# Shaping a minibinder against dTDP-4-dehydrorhamnose 3,5-epimerase

The target, a bacterial dTDP-4-dehydrorhamnose 3,5-epimerase: MFLITCKKYNDKRGYFIESYNREEFASIDVNNIFVQDNLSFSLKAGTIRGLHFQKGSFEQSKLLKVISGSILDIFVDIRQDSPNFGKHFSYNLNSESGSLLIPRGFAHGFCSLEDNTLISYKVDNFYNKESESGIIWSDPDLNIKWPEFGNYEISEKDKELLSLKELIK

The starting binder, 80 residues long: SRRNPRVNAGVPVYLKDVFEFARYLEENKGIDVGMILFIANKNDDGTYDVSFINLGDDDDDAEAFLEFLASLFREWLRSR

Computed backbone of the complex, before any changes:
């Protein structure tokens, strides 16, 4: 994975950032041609989204930046030949962290750490409903240590995801 | 904290060098780069300072492995 900081140009009006430059990213394999940009706004701290991925030829790399607020970002290794298959990793991101390049082969989710958290991410493959899949956030084998909130905001769709064990049957 | 040891490569590079090194590790050294976080901090002159974090097992060898990667990166840059 790659975390690439942006240079911030500050003055009395605020700031300017070049958040993406395709020429700098042109040395990445053609598989990182970003074709769709998404925004995600989480009203409340303790909002969980994920863990999401797309299967097969619709796998996605993601270039993610926190615009405002902060998240705990979660990755689950689902590469079939990986010695770390089914292991999860976490990283704290905020608006000063830069852009995170998440490769194909990882299920992705996050928990907002602040109210009004806004993230932007680019993907290198289009949304495909038939390939869309995910892992339940509360998977007992993953045992993800989510930040402690009294209640989590989670979509009904994400609450109905399968465990990793159920997915690989 | 020992949970996520971080080691600096010690040389400024271009962003493409970071991506090419990651490919070199995978193709020539059999090192799983999916387990490594490459942090590239942009300098004023358009070069990047690079650090490594091991995302894998948090054992006593993690920092030593990252020091090895930093040394290998410097050697690889010289040999190109």
């Amino acid at each position: 994975m790659f975390l690439i900081t942006c240079k911030k140009y500050n003055d009395k009006r605020g700031y300017f950032i070049e958040s993406y430059n395709r020429e700098e990213f042109a040395s990445i394999d053609v598989n990182n041609i970003f074709v769709q940009d998404n925004l995600s706004f989480s009203l409340k701290a303790g909002t969980i989204r994920g863990l999401h991925f797309q299967k097969g030829s619709f796998e996605q790399s993601k270039l993610l930046k926190v615009i405002s607020g902060s998240i705990l970002d979660i990755f689950v290794d689902i590469r079939q030949d990986s010695p770390n298959f089914g292991k999860h990793f976490s990283y704290n991101l905020n608006s000063e962290s830069g852009s995170l390049l998440i490769p194909r082969g990882f299920a992705h989710g996050f928990c907002s750490l602040e109210d009004n958290t806004l993230i932007s991410y680019k993907v290198d493959n289009f949304y495909n409903k038939e390939s869309e899949s995910g892992i339940i956030w509360s998977d007992p084998d993953l045992n993800i240590k989510w930040p402690e909130f009294g209640n989590y905001e989670i979509s009904e769709k994400d609450k109905e995801l399968l465990s990793l064990k159920e997915l690989i049957k | 904290s020992r949970r996520n040891p971080r080691v600096n490569a010690g040389v400024p590079v271009y962003l493409k060098d970071v991506f090419e090194f990651a490919r070199y590790l995978e193709e020539n050294k059999g090192i799983d780069v999916g387990m490594i976080l490459f942090i590239a901090n942009k300098n004023d002159d358009g070069t990047y300072d690079v650090s490594f974090i091991n995302l894998g097992d948090d054992d006593d060898d993690a920092e030593a492995f990252l020091e090895f990667l930093a040394s290998l990166f410097r050697e690889w840059l010289r040999s190109r």

The site centres on the target's N-terminal strand, M1 to T5. The binder's first strand pairs with it, while the binder's first helix lies over target F2, I4, E24, F25 and I28. Nearby, binder loops reach target R79, N84 and F89.

All structures and outcomes here are computed from predictions of the interface, not measured. Each mutant is compared with the template, the best design up to that point.

## The helix and the loop before the strand

What does V18A do to the binder's helix? The mutant underperforms the template in silico by a wide margin. Binder V18 packs against target F2, and with alanine there the complex has no reliable predicted arrangement. Less cover for the aromatic ring may contribute.

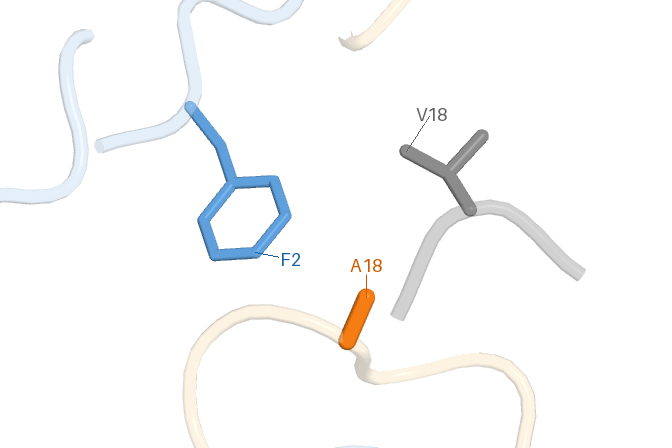
Binder V18A beside target F2, overlaid on the template's pose, with the old side chain gray, the new one orange and target residues blue. Dashes in these pictures mark polar contacts in a single prediction; the text follows the consensus of the predictions, so the two can differ.

How does the loop respond to M35D? This mutant outperforms in silico and becomes the template. Methionine touches target N84 and F89, whereas aspartate keeps only F89. Binder D32 gains contact with target P83, and binder A40 loses target I4. A shorter side chain may let the loop settle differently.

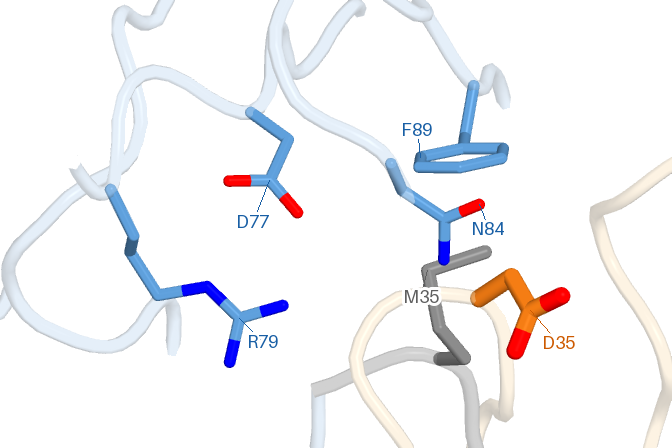
Binder M35D with target D77, R79, N84 and F89.

What happens when V18A is made alongside D35? It performs on a par with the template in silico and is not kept. Alanine only grazes target F2. Binder K16 picks up target S27, while binder I36 loses its backbone hydrogen bond to target M1. The cost of alanine here seems to depend on the rest of the binder.

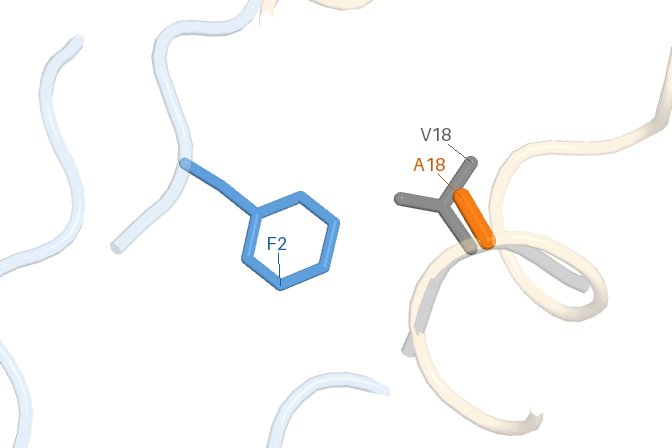
Binder V18A next to target F2.

## The helix and the paired strand

What comes of A22D/K42P? The pair badly underperforms in silico, and no dependable binding mode emerges. In the template, binder A22 rests on target F2, and binder K42 makes a backbone hydrogen bond to target T5 and a salt bridge to E24. Aspartate brings charge to a nonpolar patch, while proline removes both a positive charge and a backbone NH. Either could be responsible.

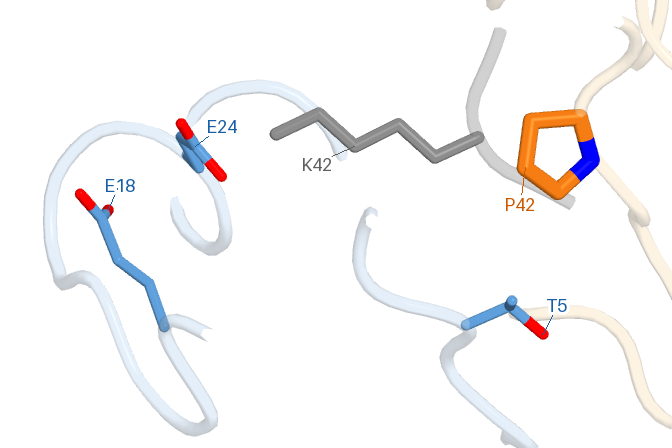
Binder K42P with target T5, E18 and E24.

How does L15Y fare? In silico it underperforms by a long way. Binder L15 nestles among target I4, E24 and F25, but the tyrosine mutant cannot be placed on the target with confidence. A rigid ring with a hydroxyl is probably too bulky for this space.

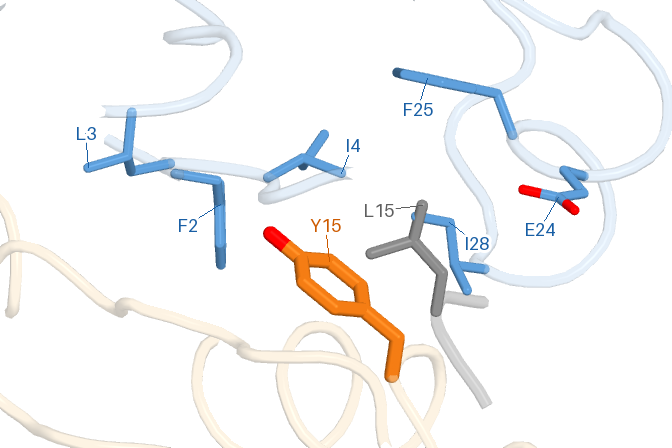
Binder L15Y with target F2, L3, I4, E24, F25 and I28.

What is the effect of N41P/G56W? The mutant heavily underperforms in silico. Binder glycine 56 just brushes target F89, whereas tryptophan spreads across target D77, N84, K87, H88, F89 and F106. Proline, like asparagine, hardly reaches target T5. Further off, binder L15 trades target E24 and F25 for I28, and binder D32 loses target P83. The tryptophan may displace the binder, or the proline may distort its strand.

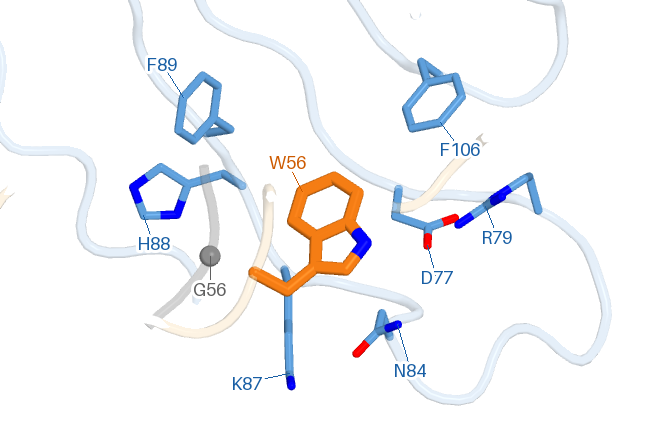
Binder G56W with target D77, R79, N84, K87, H88, F89 and F106.

Where does V18S leave the design? It underperforms the template sharply in silico. Serine still touches target F2, but binder A22 loses that contact, and binder L15 again moves from target E24 and F25 to I28. A new hydrogen bond from binder N41 to target T5 does not compensate. Since alanine is tolerated in this same template, polarity seems a likelier problem than size alone.

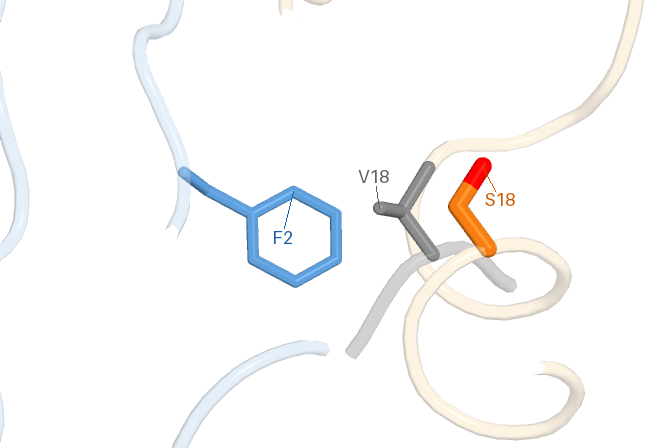
Binder V18S beside target F2.

## Along the strand and its flanking loops

What follows from D35P/N41D? Together they outperform the template in silico, and both are carried forward. Binder position 35 still lies against target F89, and position 41 still only skims target T5, so the contacts do not explain the gain. Proline might stiffen the approach to the strand, but neither replacement is tested alone.

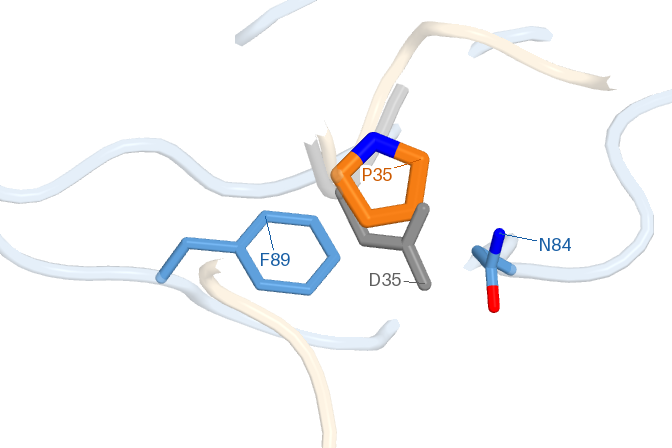
Binder D35P with target N84 and F89.

How does D32E/F38Y compare? It underperforms in silico. Binder D32, although close to the like charge of target D77, forms a salt bridge with target R79, a hydrogen bond with N84 and a contact with P83. Glutamate retains only a faint touch on P83. Tyrosine preserves binder F38's backbone bonds to target M1 and L3 and its packing on F2. The longer acid is thus the likelier cause, though the added hydroxyl could also matter.

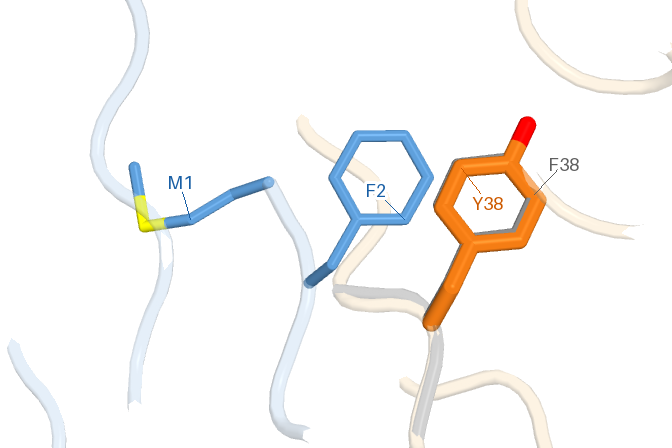
Binder F38Y with target M1 and F2.

What does A22F/L55S bring? This mutant drastically underperforms in silico and has no trustworthy docked structure. In the template, binder A22 meets target F2 and binder L55 meets target F89. Phenylalanine may crowd the first contact, and serine may strip nonpolar cover from the second. Their effects cannot be separated.

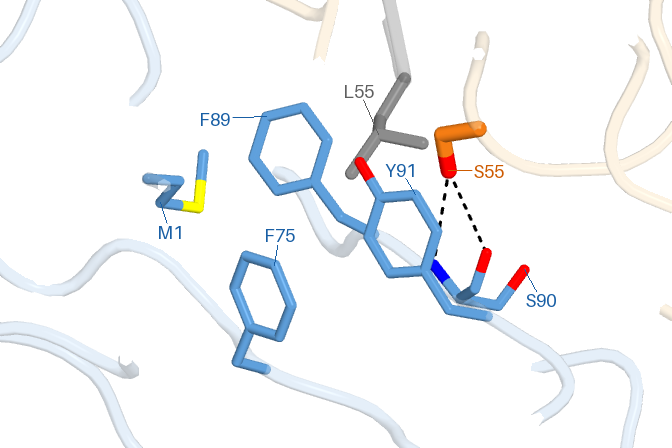
Binder L55S with target M1, F75, F89, S90 and Y91.

And A40L, in the paired strand? In silico it is roughly level with the template, so alanine stays. Leucine keeps the backbone hydrogen bonds to target L3 and T5 and adds packing on target F2 and I4. There appears to be room for a larger side chain, but little reward for it.

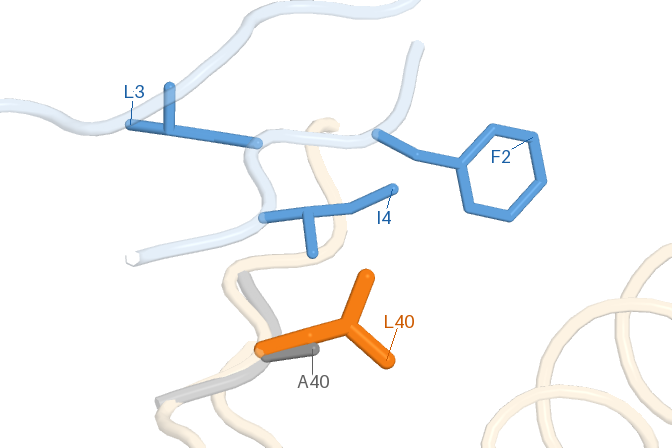
Binder A40L with target F2, L3 and I4.

What results from D41I/L55M? The combination underperforms in silico. Isoleucine rests on target T5, which aspartate scarcely reaches, and methionine adds target M1 to leucine's contact with F89. Binder F19 also gains target I4. These additions do not explain the decline, though the lost charge or methionine's flexibility might.

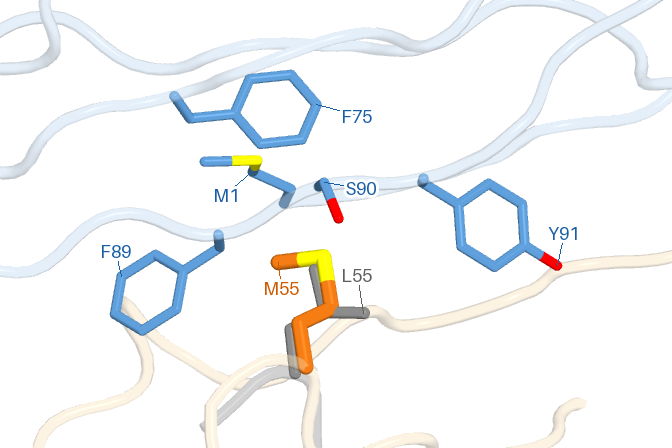
Binder L55M with target M1, F75, F89, S90 and Y91.

How does the strand take F38M/D41Q? This mutant underperforms in silico as well. Methionine keeps the backbone bonds to target M1 and L3 and still touches F2, while glutamine extends to target T5. An aromatic ring may suit target F2 better than a flexible chain. Alternatively, binder D41 may matter, since this mutant and the previous one both remove it.

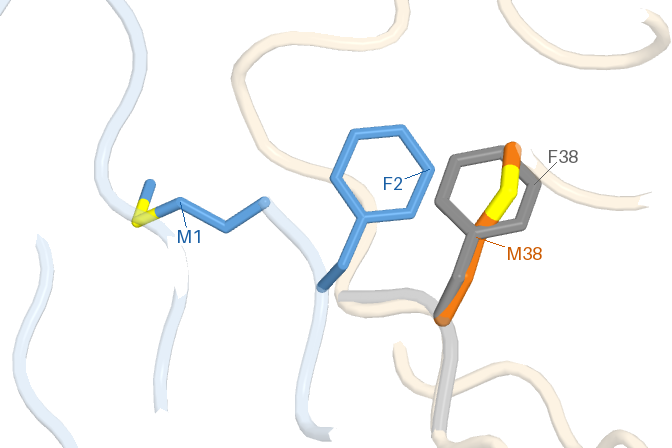
Binder F38M with target M1 and F2.

What does P35L change in the loop? Leucine underperforms proline in silico. It reaches target N84 and F106 as well as F89, but binder D32 loses its hydrogen bond to target N84 and its contact with P83, and moves away from target D77. Together with the methionine result, this suggests that a bulky residue 35 competes with binder D32 for space around target N84.

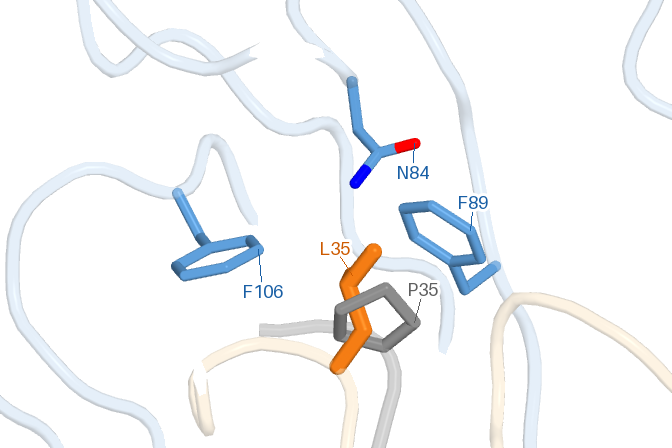
Binder P35L with target N84, F89 and F106.

What is the outcome of V33I/K42D? In silico, the mutant underperforms the template. Isoleucine, like valine, is only in glancing contact with target M1, and aspartate preserves the backbone bond to target T5. Binder Y48 loses target I4, while binder F19, D41 and D44 gain contacts with target I4, T5 and K7, respectively. This template has no salt bridge at binder K42 to lose, but an acid near target E18 and E24 could be repelled.

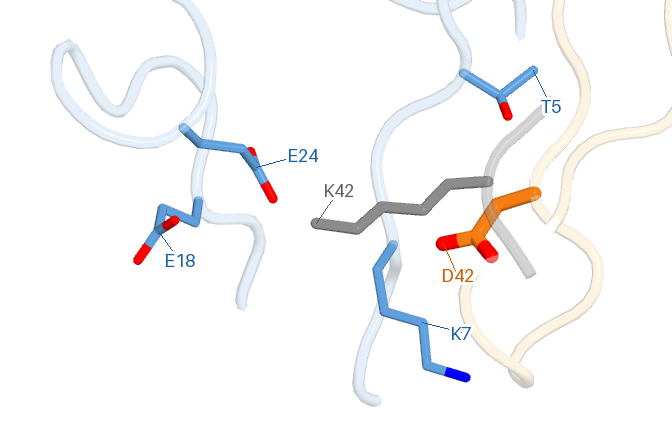
Binder K42D with target T5, K7, E18 and E24.

## The helix and its surroundings

How does the helix respond to L15M/E26D? It underperforms in silico by a large margin. Methionine touches target I4 as leucine does, yet binder Y48 loses its own contact there. Shortening binder E26 removes a marginal contact with target R79. These changes look small for such a drop, so the cause is uncertain, although leucine's branched shape may matter.

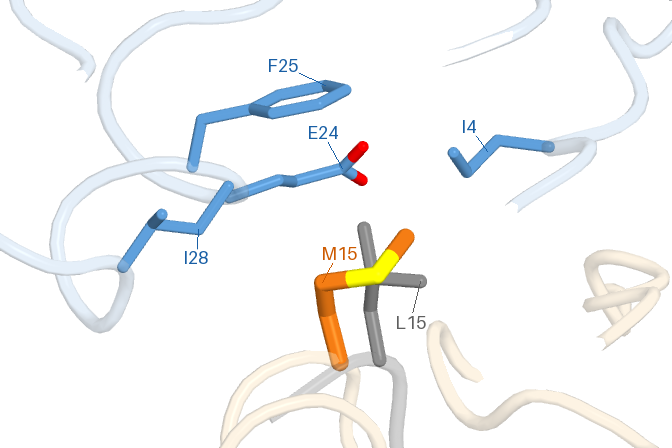
Binder L15M with target I4, E24, F25 and I28.

What do the replacements P12S/E27R do? They outperform the template in silico, and both are adopted. Neither binder position has a lasting contact with the target, before or after. Elsewhere, binder L37 gains packing on target L3, and binder K42 forms a salt bridge with target E18. The benefit is presumably indirect, perhaps through the binder's shape or charge, and cannot be assigned to one replacement.

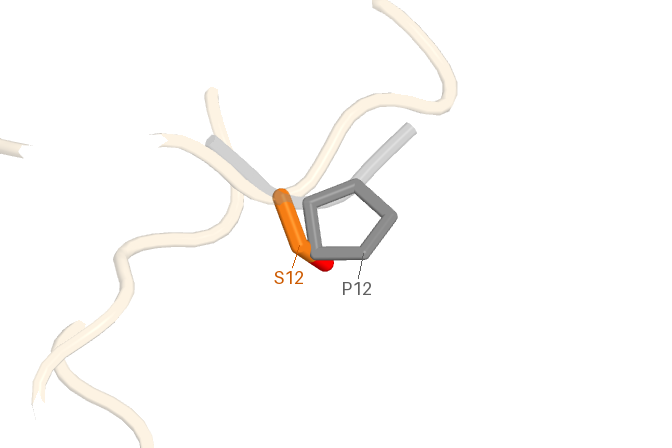
Binder P12S, with no target residue close enough to be drawn.

## The edge of the paired strand

How does G34N/A40L turn out? It about matches the template in silico and is not adopted. Where glycine only brushes the target, asparagine packs on target R79 and F106 and forms a backbone hydrogen bond with M1, as binder V33 now does too. Leucine repeats alanine's contacts with target L3, I4 and T5. Binder L15 loses target F25 and binder D32 loses target P83, which may offset the gains.

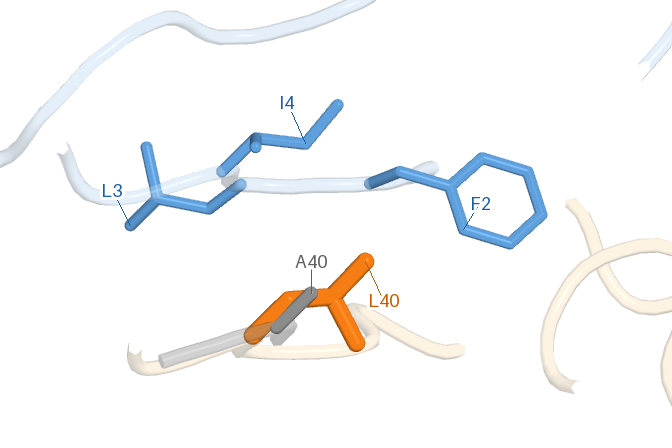
Binder A40L with target F2, L3 and I4.

## What this target wants from a binder

The best design carries P12S/E27R/M35P/N41D. It far outperforms the starting binder in silico, and its interface is predicted with confidence.

Its sequence: SRRNPRVNAGVSVYLKDVFEFARYLERNKGIDVGPILFIADKNDDGTYDVSFINLGDDDDDAEAFLEFLASLFREWLRSR

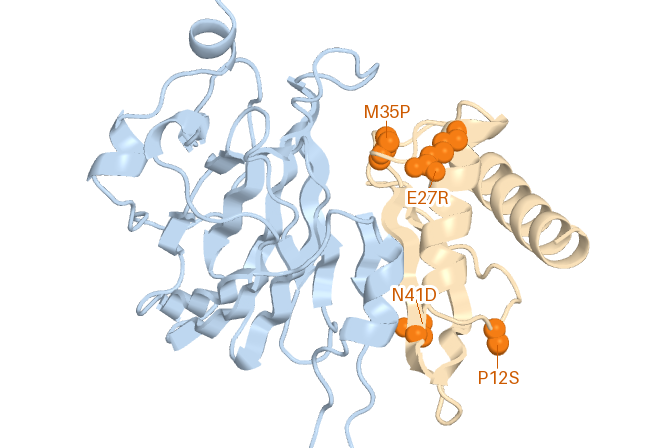
The final complex, with the target pale blue, the binder pale orange and side chains that differ from the start as orange spheres.

The predictions favor a paired strand with nonpolar packing alongside it. Binder I36, F38 and A40 make backbone hydrogen bonds to target M1, L3 and T5. Binder V18, F19, A22, L37 and F38 surround target F2, while binder L15 and F19 cover target I4 and F25. Leucine is the preferred residue at binder position 15 and valine the safest at 18, while 40 accepts alanine or leucine. Keeping binder A22 small and F38 aromatic is prudent, though neither is tested alone.

Around target F89, the models favor a compact binder residue 35, with proline in the best design, and retain binder L55. At the rim, they favor complementary charges: binder D32 with target R79, binder K42 with target E18 and E24, and binder D44 with target K7. Binder S12, R27 and D41 belong to improved designs without making close contacts of their own.

The clearest things to avoid are tyrosine at binder position 15, serine at 18 and a bulky side chain at 35. Proline in the paired strand and an acid at binder position 42 are also suspect. Extra contacts alone do not reliably improve a design in these predictions, especially when they come at the expense of existing ones.